# Substitutions in a minibinder against a Flavobacteriales four helix bundle protein

The starting design is a 92-residue minibinder that lays its first and fourth helices against the target, a four helix bundle protein from Flavobacteriales. All structures and outcomes here are computed, not measured.

Target: MSENSIIGQKSFEFAICIVNFYKKFTAEKKEFIISKQIMRSGTSIGANVREALNGQSKADFIHKLSIAQKECDETIYWLELLKATDYIEESEFINLHSGALELLKIIRSIIITSKKNL

Starting design: SDEDFAVVVKYFILATQMNIKAAQKAAKENPDEAKDYGKLEKGLRALLKKLEAPGPDAADLRKAAEAAKSKLGPIKNPSRFARFLQYVLKTL

Folding the sequences together gives this model.
Amino acid sequence: MSENSIIGQKSFEFAICIVNFYKKFTAEKKEFIISKQIMRSGTSIGANVREALNGQSKADFIHKLSIAQKECDETIYWLELLKATDYIEESEFINLHSGALELLKIIRSIIITSKKNL
Amino acid sequence: SDEDFAVVVKYFILATQMNIKAAQKAAKENPDEAKDYGKLEKGLRALLKKLEAPGPDAADLRKAAEAAKSKLGPIKNPSRFARFLQYVLKTL
């Protein structure tokens, strides 16, 4: 079923990138602690976006997007930790990190705009 | 901020364009509903025009989104368009 919102599409596409990263990265690096955190937080962004888009009230919409925003922040933190410890290759870091930052920017802007008329 | 609103407008333009294409496809796939999907497309195009105007205004965008939403009544499977328009209205 195709998503008719850009944020829904981008967050699902990012979740796919995270799952594929997790499968390859754990196989290659045998690192399972930080990788599990990224898998959970990175895929939770899209799950919470979907809940927000399907929610009835503006308050629930803002709440679910705020959770998605926190998951973006967490994902960014874990990626930066992998980079700082030389676990992740530069090009893969840039790809995932920029994807998470883009989602964070969009989600933050939606929340701020929505709160103006709450 | 004005920057945050500009980000929202940018992505609403893209999403409205996607929904216009979806309405066109639905009209072709459901000839018995082609007239009703045509009216929906007109509403979505009116919203798009407001989004693309210089200095878009949230009140005008809400009015255009509500007008597009009002076209959904005769449509048998309106839910994807309803979800999109509610997303617009919940954001604005």

On binder helix 1, Asp4, Val7 and Val8 gather around target Ser109, while Tyr11, Leu14, Met18 and Asn19 cover the region of target Asn4 and Ile6. On helix 4, Tyr87, Lys90 and Thr91 meet a patch that includes target Leu53, Phe61 and Ile110. Each variant is compared with its parent, the best design so far.

## 1. A15S

What does adding a hydroxyl to binder Ala15, in helix 1, do?

Result: The variant is expected to be a much weaker binder. Ala15 only grazes target Asn4, Ser5 and Ile6, and with serine the binder cannot be placed reliably. These light contacts do not explain the loss.

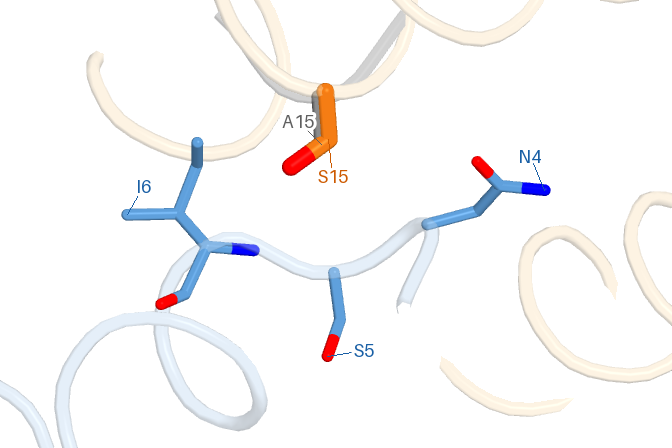
A15S near target Asn4, Ser5 and Ile6, with the old side chain gray, the new one orange and target residues blue. The close-ups each come from a single predicted structure, whose polar contacts are dashed; some don't hold up in repeat predictions, and the text doesn't count them.

## 2. F84Q

Can glutamine replace binder Phe84 in helix 4?

Result: A much weaker binder is expected, with no dependable binding arrangement. Phe84 only brushes target Asn4, so its hydrophobic ring may matter more for the binder's own packing.

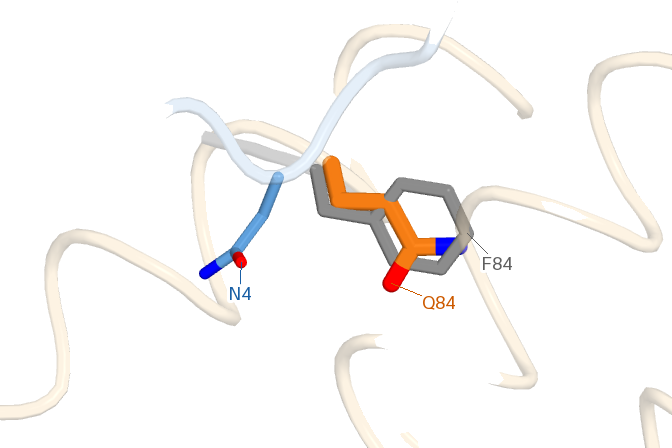
F84Q beside target Asn4.

## 3. F5T+R62Q+L92G

What if binder Phe5 (helix 1), Arg62 (helix 3) and the terminal Leu92 all shrink?

Result: This combination is expected to bind far more weakly. In the parent, Phe5 skims target Thr113, Arg62 skims target Asn117, and the Leu92 backbone hydrogen-bonds to that asparagine. The variant's placement is uncertain, and no single substitution can be blamed.

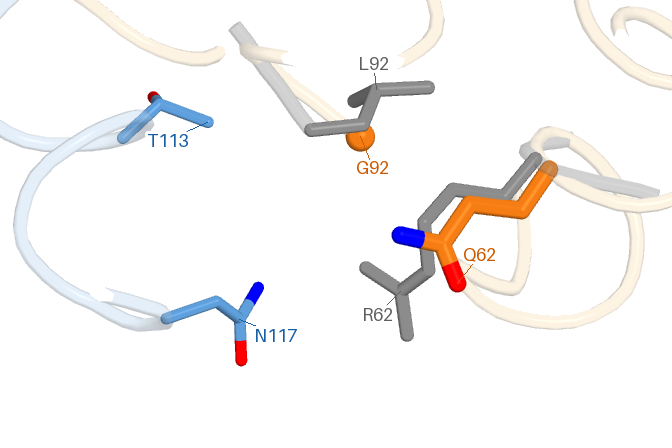
L92G and R62Q with target Thr113 and Asn117.

## 4. K90R

How does arginine compare with binder Lys90 in helix 4?

Result: The variant is expected to be a stronger binder and becomes the parent. Lys90 hydrogen-bonds to the backbone of target Ala52, Leu53 and Gly55. Arg90 bonds to the backbone of target Gly55 and Gln56 and rests against Gln56 and Ser57, keeping the contacts with Phe61 and Ser114. Its broad, flat guanidinium group may suit this loop better than lysine's compact amine. Binder Met18 also gains contact with target Ser5.

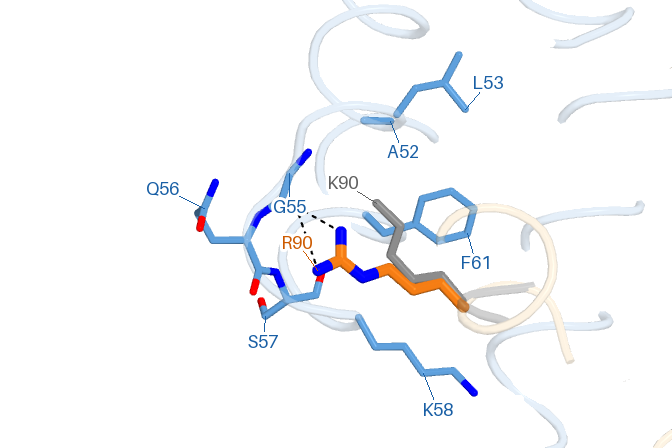
K90R with target Gly55, Gln56, Ser57 and Phe61.

## 5. M18T+T91N+L92N

What follows from threonine at binder position 18 and asparagines at the last two positions?

Result: Expect a much weaker binder, whose position on the target is unresolved. In the parent, Met18 lies against target Asn4 and Ser5, Thr91 against Ile110 and Thr113, and the Leu92 backbone bonds to Asn117. Losing nonpolar surface may hurt, but the effects cannot be separated.

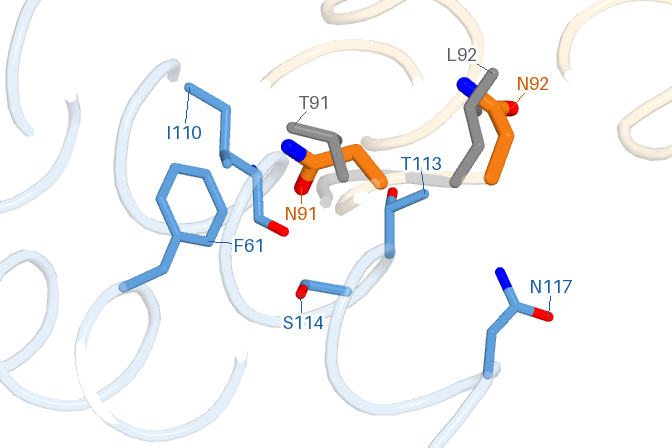
T91N and L92N near target Ile110, Thr113 and Asn117.

## 6. T91Y

How does tyrosine fare in place of binder Thr91, at the end of helix 4?

Result: The variant is expected to be a far weaker binder. Thr91 nestles against target Ile110 and Thr113, whereas tyrosine yields no trustworthy complex. The ring may be too large for this spot.

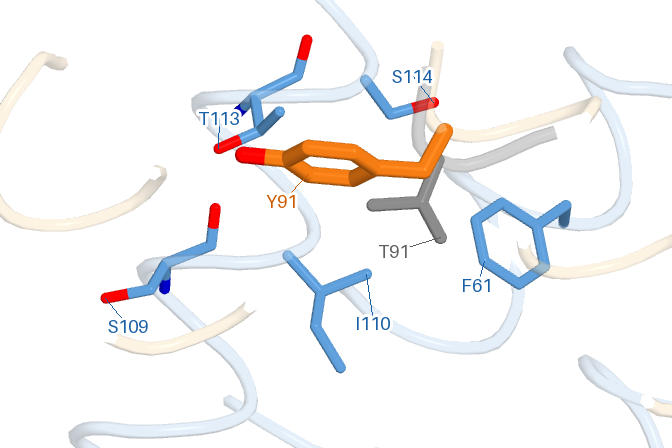
T91Y among target Phe61, Ile110 and Thr113.

## 7. R62N

Does it matter if binder Arg62, in helix 3, becomes asparagine?

Result: Yes, a much weaker binder is predicted. Arg62 just reaches target Asn117, and Asn62 makes no lasting target contact. Binder Val8 also loses target Thr113, and binder Met18 loses target Ser5, suggesting that the arginine supports the interface indirectly.

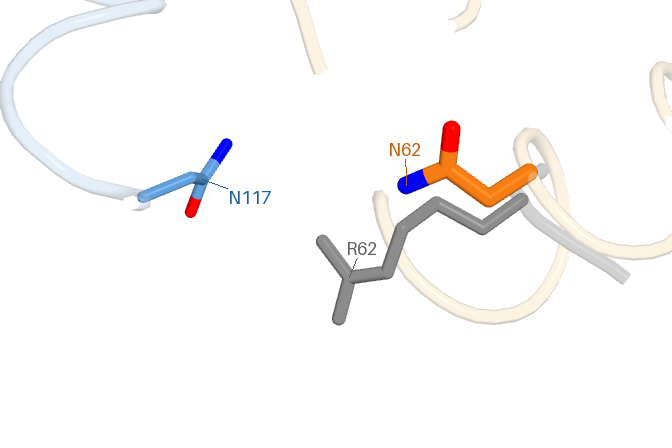
R62N near target Asn117.

## 8. V8Y

What happens when binder Val8, in helix 1, becomes tyrosine?

Result: Binding is expected to be far weaker. Valine sits against target Ser109, Ile110 and Thr113, while the variant finds no clear seat. A bulky ring plausibly holds the helices apart.

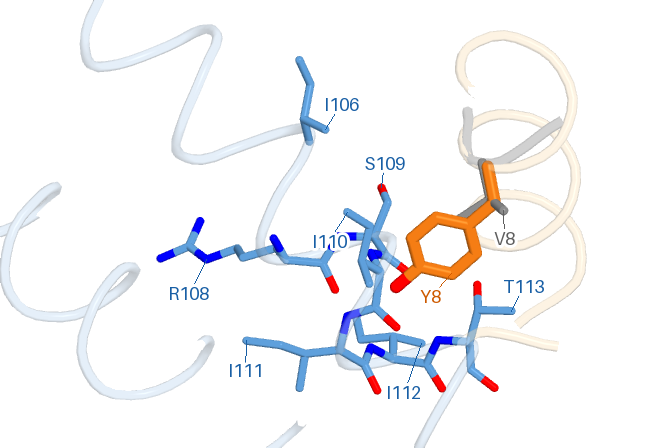
V8Y facing target Ser109, Ile110 and Thr113.

## 9. T91L

What about leucine in place of binder Thr91?

Result: This too is expected to be a much weaker binder, with uncertain docking. Hydrophobicity alone seems insufficient beside target Ile110 and Thr113. Taken with tyrosine, the outcome suggests a preference for threonine's compact, branched shape.

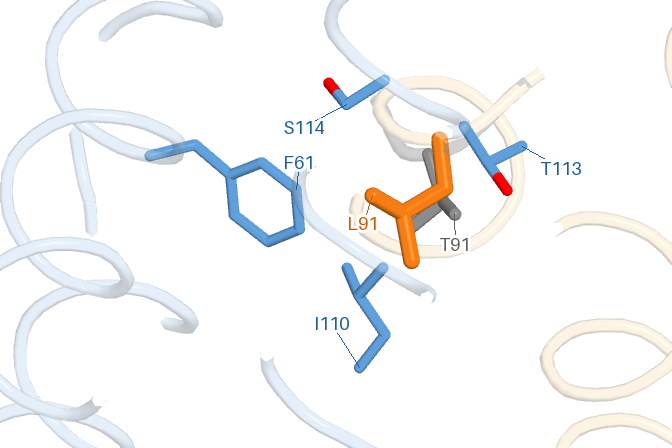
T91L beside target Ile110, Thr113 and Ser114.

## 10. D4Q

Can neutral glutamine stand in for binder Asp4, early in helix 1?

Result: The prediction is a much weaker binder that lacks a well-defined position. Asp4 hydrogen-bonds to target Ser109 and touches Ile112. Glutamine can also form hydrogen bonds, so its extra length or missing charge may be responsible.

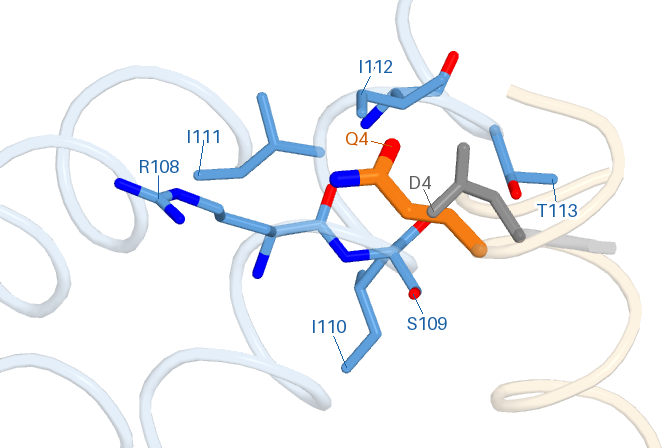
D4Q with target Ser109 and Ile112.

## 11. D4T

How does the shorter threonine do at binder position 4?

Result: Again the variant is expected to be a far weaker binder, and no reliable complex emerges. A hydroxyl apparently cannot replace the carboxylate facing target Ser109.

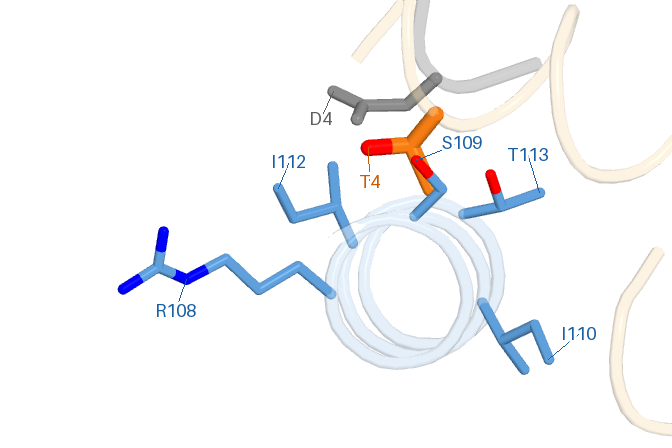
D4T near target Ser109 and Ile112.

## 12. R83Q

What does exchanging binder Arg83, in helix 4, for glutamine do?

Result: A stronger binder is expected, and R83Q joins K90R in the parent. Arg83 leans on target Leu53. Gln83 keeps that contact and adds hydrogen bonds to target Asn4 and Asn54, probably helped by an amide's ability to both donate and accept. Elsewhere, binder Arg90 gains contact with target Lys58, while binder Met18 loses target Ser5.

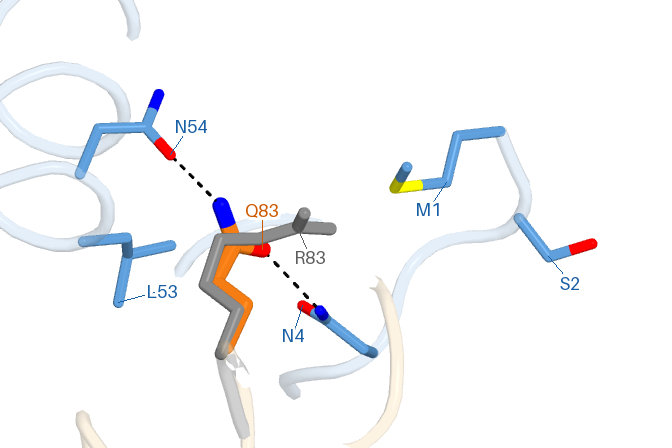
R83Q with target Asn4, Leu53 and Asn54.

## 13. R80Y

Can tyrosine take over from binder Arg80 in helix 4?

Result: This variant is expected to be a much weaker binder. Arg80 hydrogen-bonds to the backbone of target Glu3 and lies against target Asn4, bonding to it through its own backbone. The tyrosine variant cannot be positioned with confidence, leaving the cause unclear.

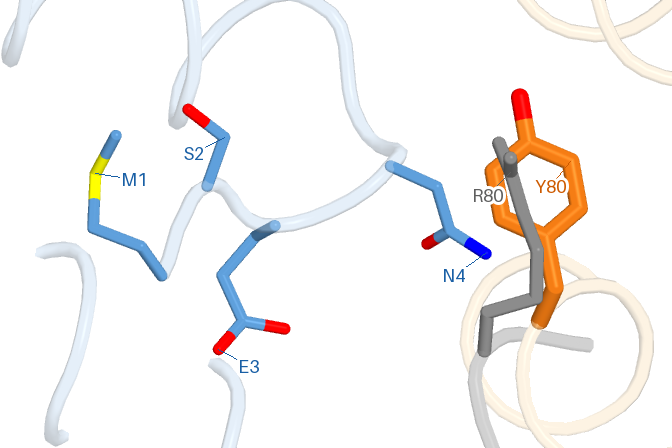
R80Y beside target Glu3 and Asn4.

## 14. F84T

What if binder Phe84 becomes threonine?

Result: Much weaker binding is predicted. Thr84 trades the ring's packing against target Asn4 for a hydrogen bond to that residue's backbone. Binder Tyr11 and Tyr87 gain contact with target Lys10 and Ile6, respectively. However, binder Met18 loses target Ile6, and binder Asn19 and Arg80 lose hydrogen bonds to target Asn4. As with F84Q, removing the ring may unsettle its surroundings.

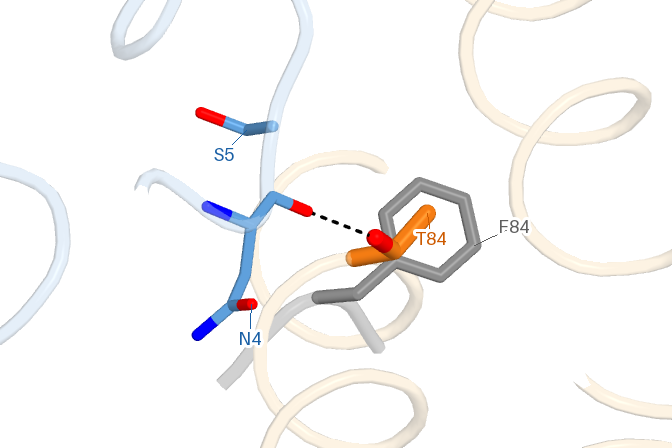
F84T with target Asn4 and Ser5.

## 15. D4V

Does nonpolar valine suit binder position 4?

Result: The variant is expected to be a far weaker binder, with no settled placement. Valine might pack against target Ile112, but its side chain cannot hydrogen-bond to target Ser109. Every replacement tried here removes the carboxylate, which suggests that this group matters.

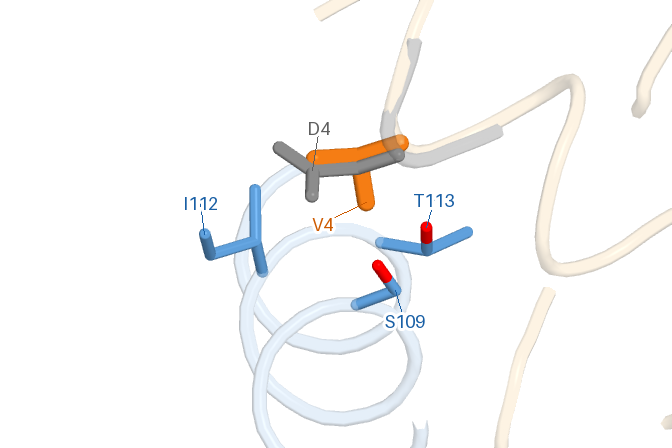
D4V near target Ser109, Ile112 and Thr113.

## 16. L92D

What comes of aspartate in place of the binder's terminal Leu92?

Result: A much weaker binder is expected, and its orientation is uncertain. Leu92 bonds to target Asn117 through its backbone, which aspartate shares, so that contact does not explain the drop.

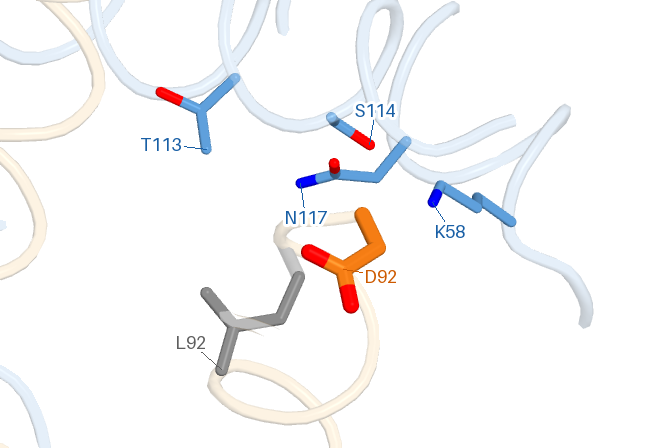
L92D with target Lys58, Ser114 and Asn117.

## 17. A15S+R80Y+R90W

What happens when serine at binder position 15 is combined with tyrosine at 80 and tryptophan at 90?

Result: The variant is expected to be a stronger binder, and all three substitutions are kept. Where alanine made only glancing contact, Ser15 touches target Ser5 and hydrogen-bonds to the backbone of target Ile6. Tyr80 preserves the arginine's contacts and adds packing against target Glu3.

Trp90 gives up the hydrogen bonds to target Gly55 and Gln56 but spreads across Gly55 through Lys58 and Phe61, retaining its backbone bond to Ser114. Binder Tyr11 gains a hydrogen bond to target Glu102, and binder Met18 regains target Ser5.

A15S and R80Y each fare badly alone, so their effects appear to depend on context. R90W is never tested alone and cannot be given the credit.

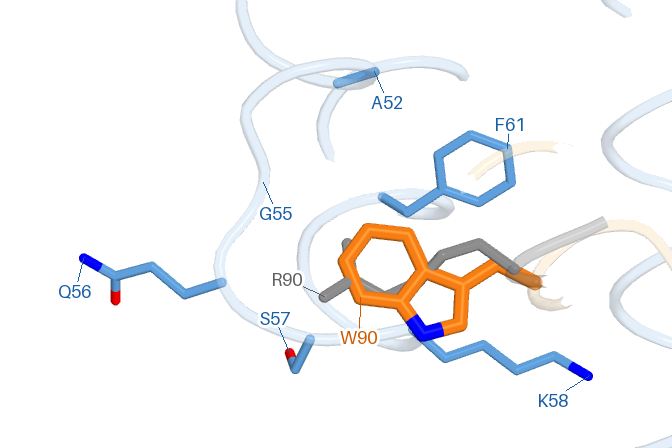
R90W with target Gly55, Gln56, Ser57, Lys58 and Phe61.

## What this target wants from a binder

The best design is variant 17, which carries A15S+R80Y+R83Q+K90W relative to the start. It is expected to be a much stronger binder than the starting design, and its interface is modelled with confidence.

Final design: SDEDFAVVVKYFILSTQMNIKAAQKAAKENPDEAKDYGKLEKGLRALLKKLEAPGPDAADLRKAAEAAKSKLGPIKNPSYFAQFLQYVLWTL

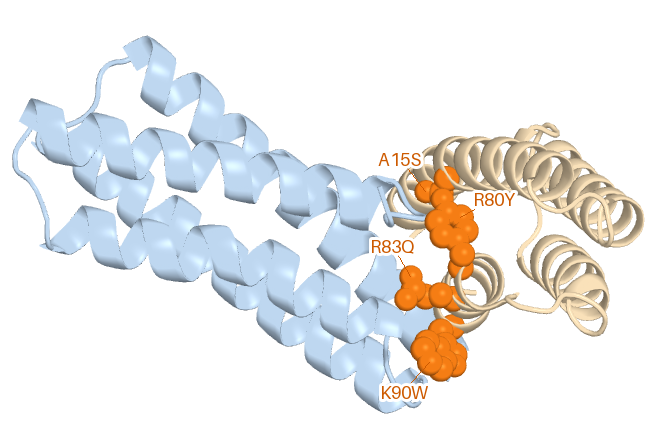
The final complex, with the target pale blue, the binder pale orange and side chains that differ from the start as orange spheres.

Along the target helix bearing Ser109, Ile110 and Thr113, the predictions favor compact binder residues: aspartate at 4, valine at 8 and threonine at 91. Binder Tyr11 and Tyr87, never varied, supply aromatic packing nearby.

Around target Glu3 to Ile6, they favor a mix of hydrogen bonding and packing: binder Gln83 bridges target Asn4 and Asn54, with the Phe84 ring alongside. At the target's Gly55 to Ser57 loop, a large side chain with a flat end appears to suit binder position 90. Ser15, Tyr80 and Trp90 are supported only as a set.

The predictions disfavor extra bulk at binder positions 8 and 91, loss of the carboxylate at 4, and polar replacements for Phe84. They also favor keeping binder Arg62 and Leu92, even though those side chains make little contact with the target.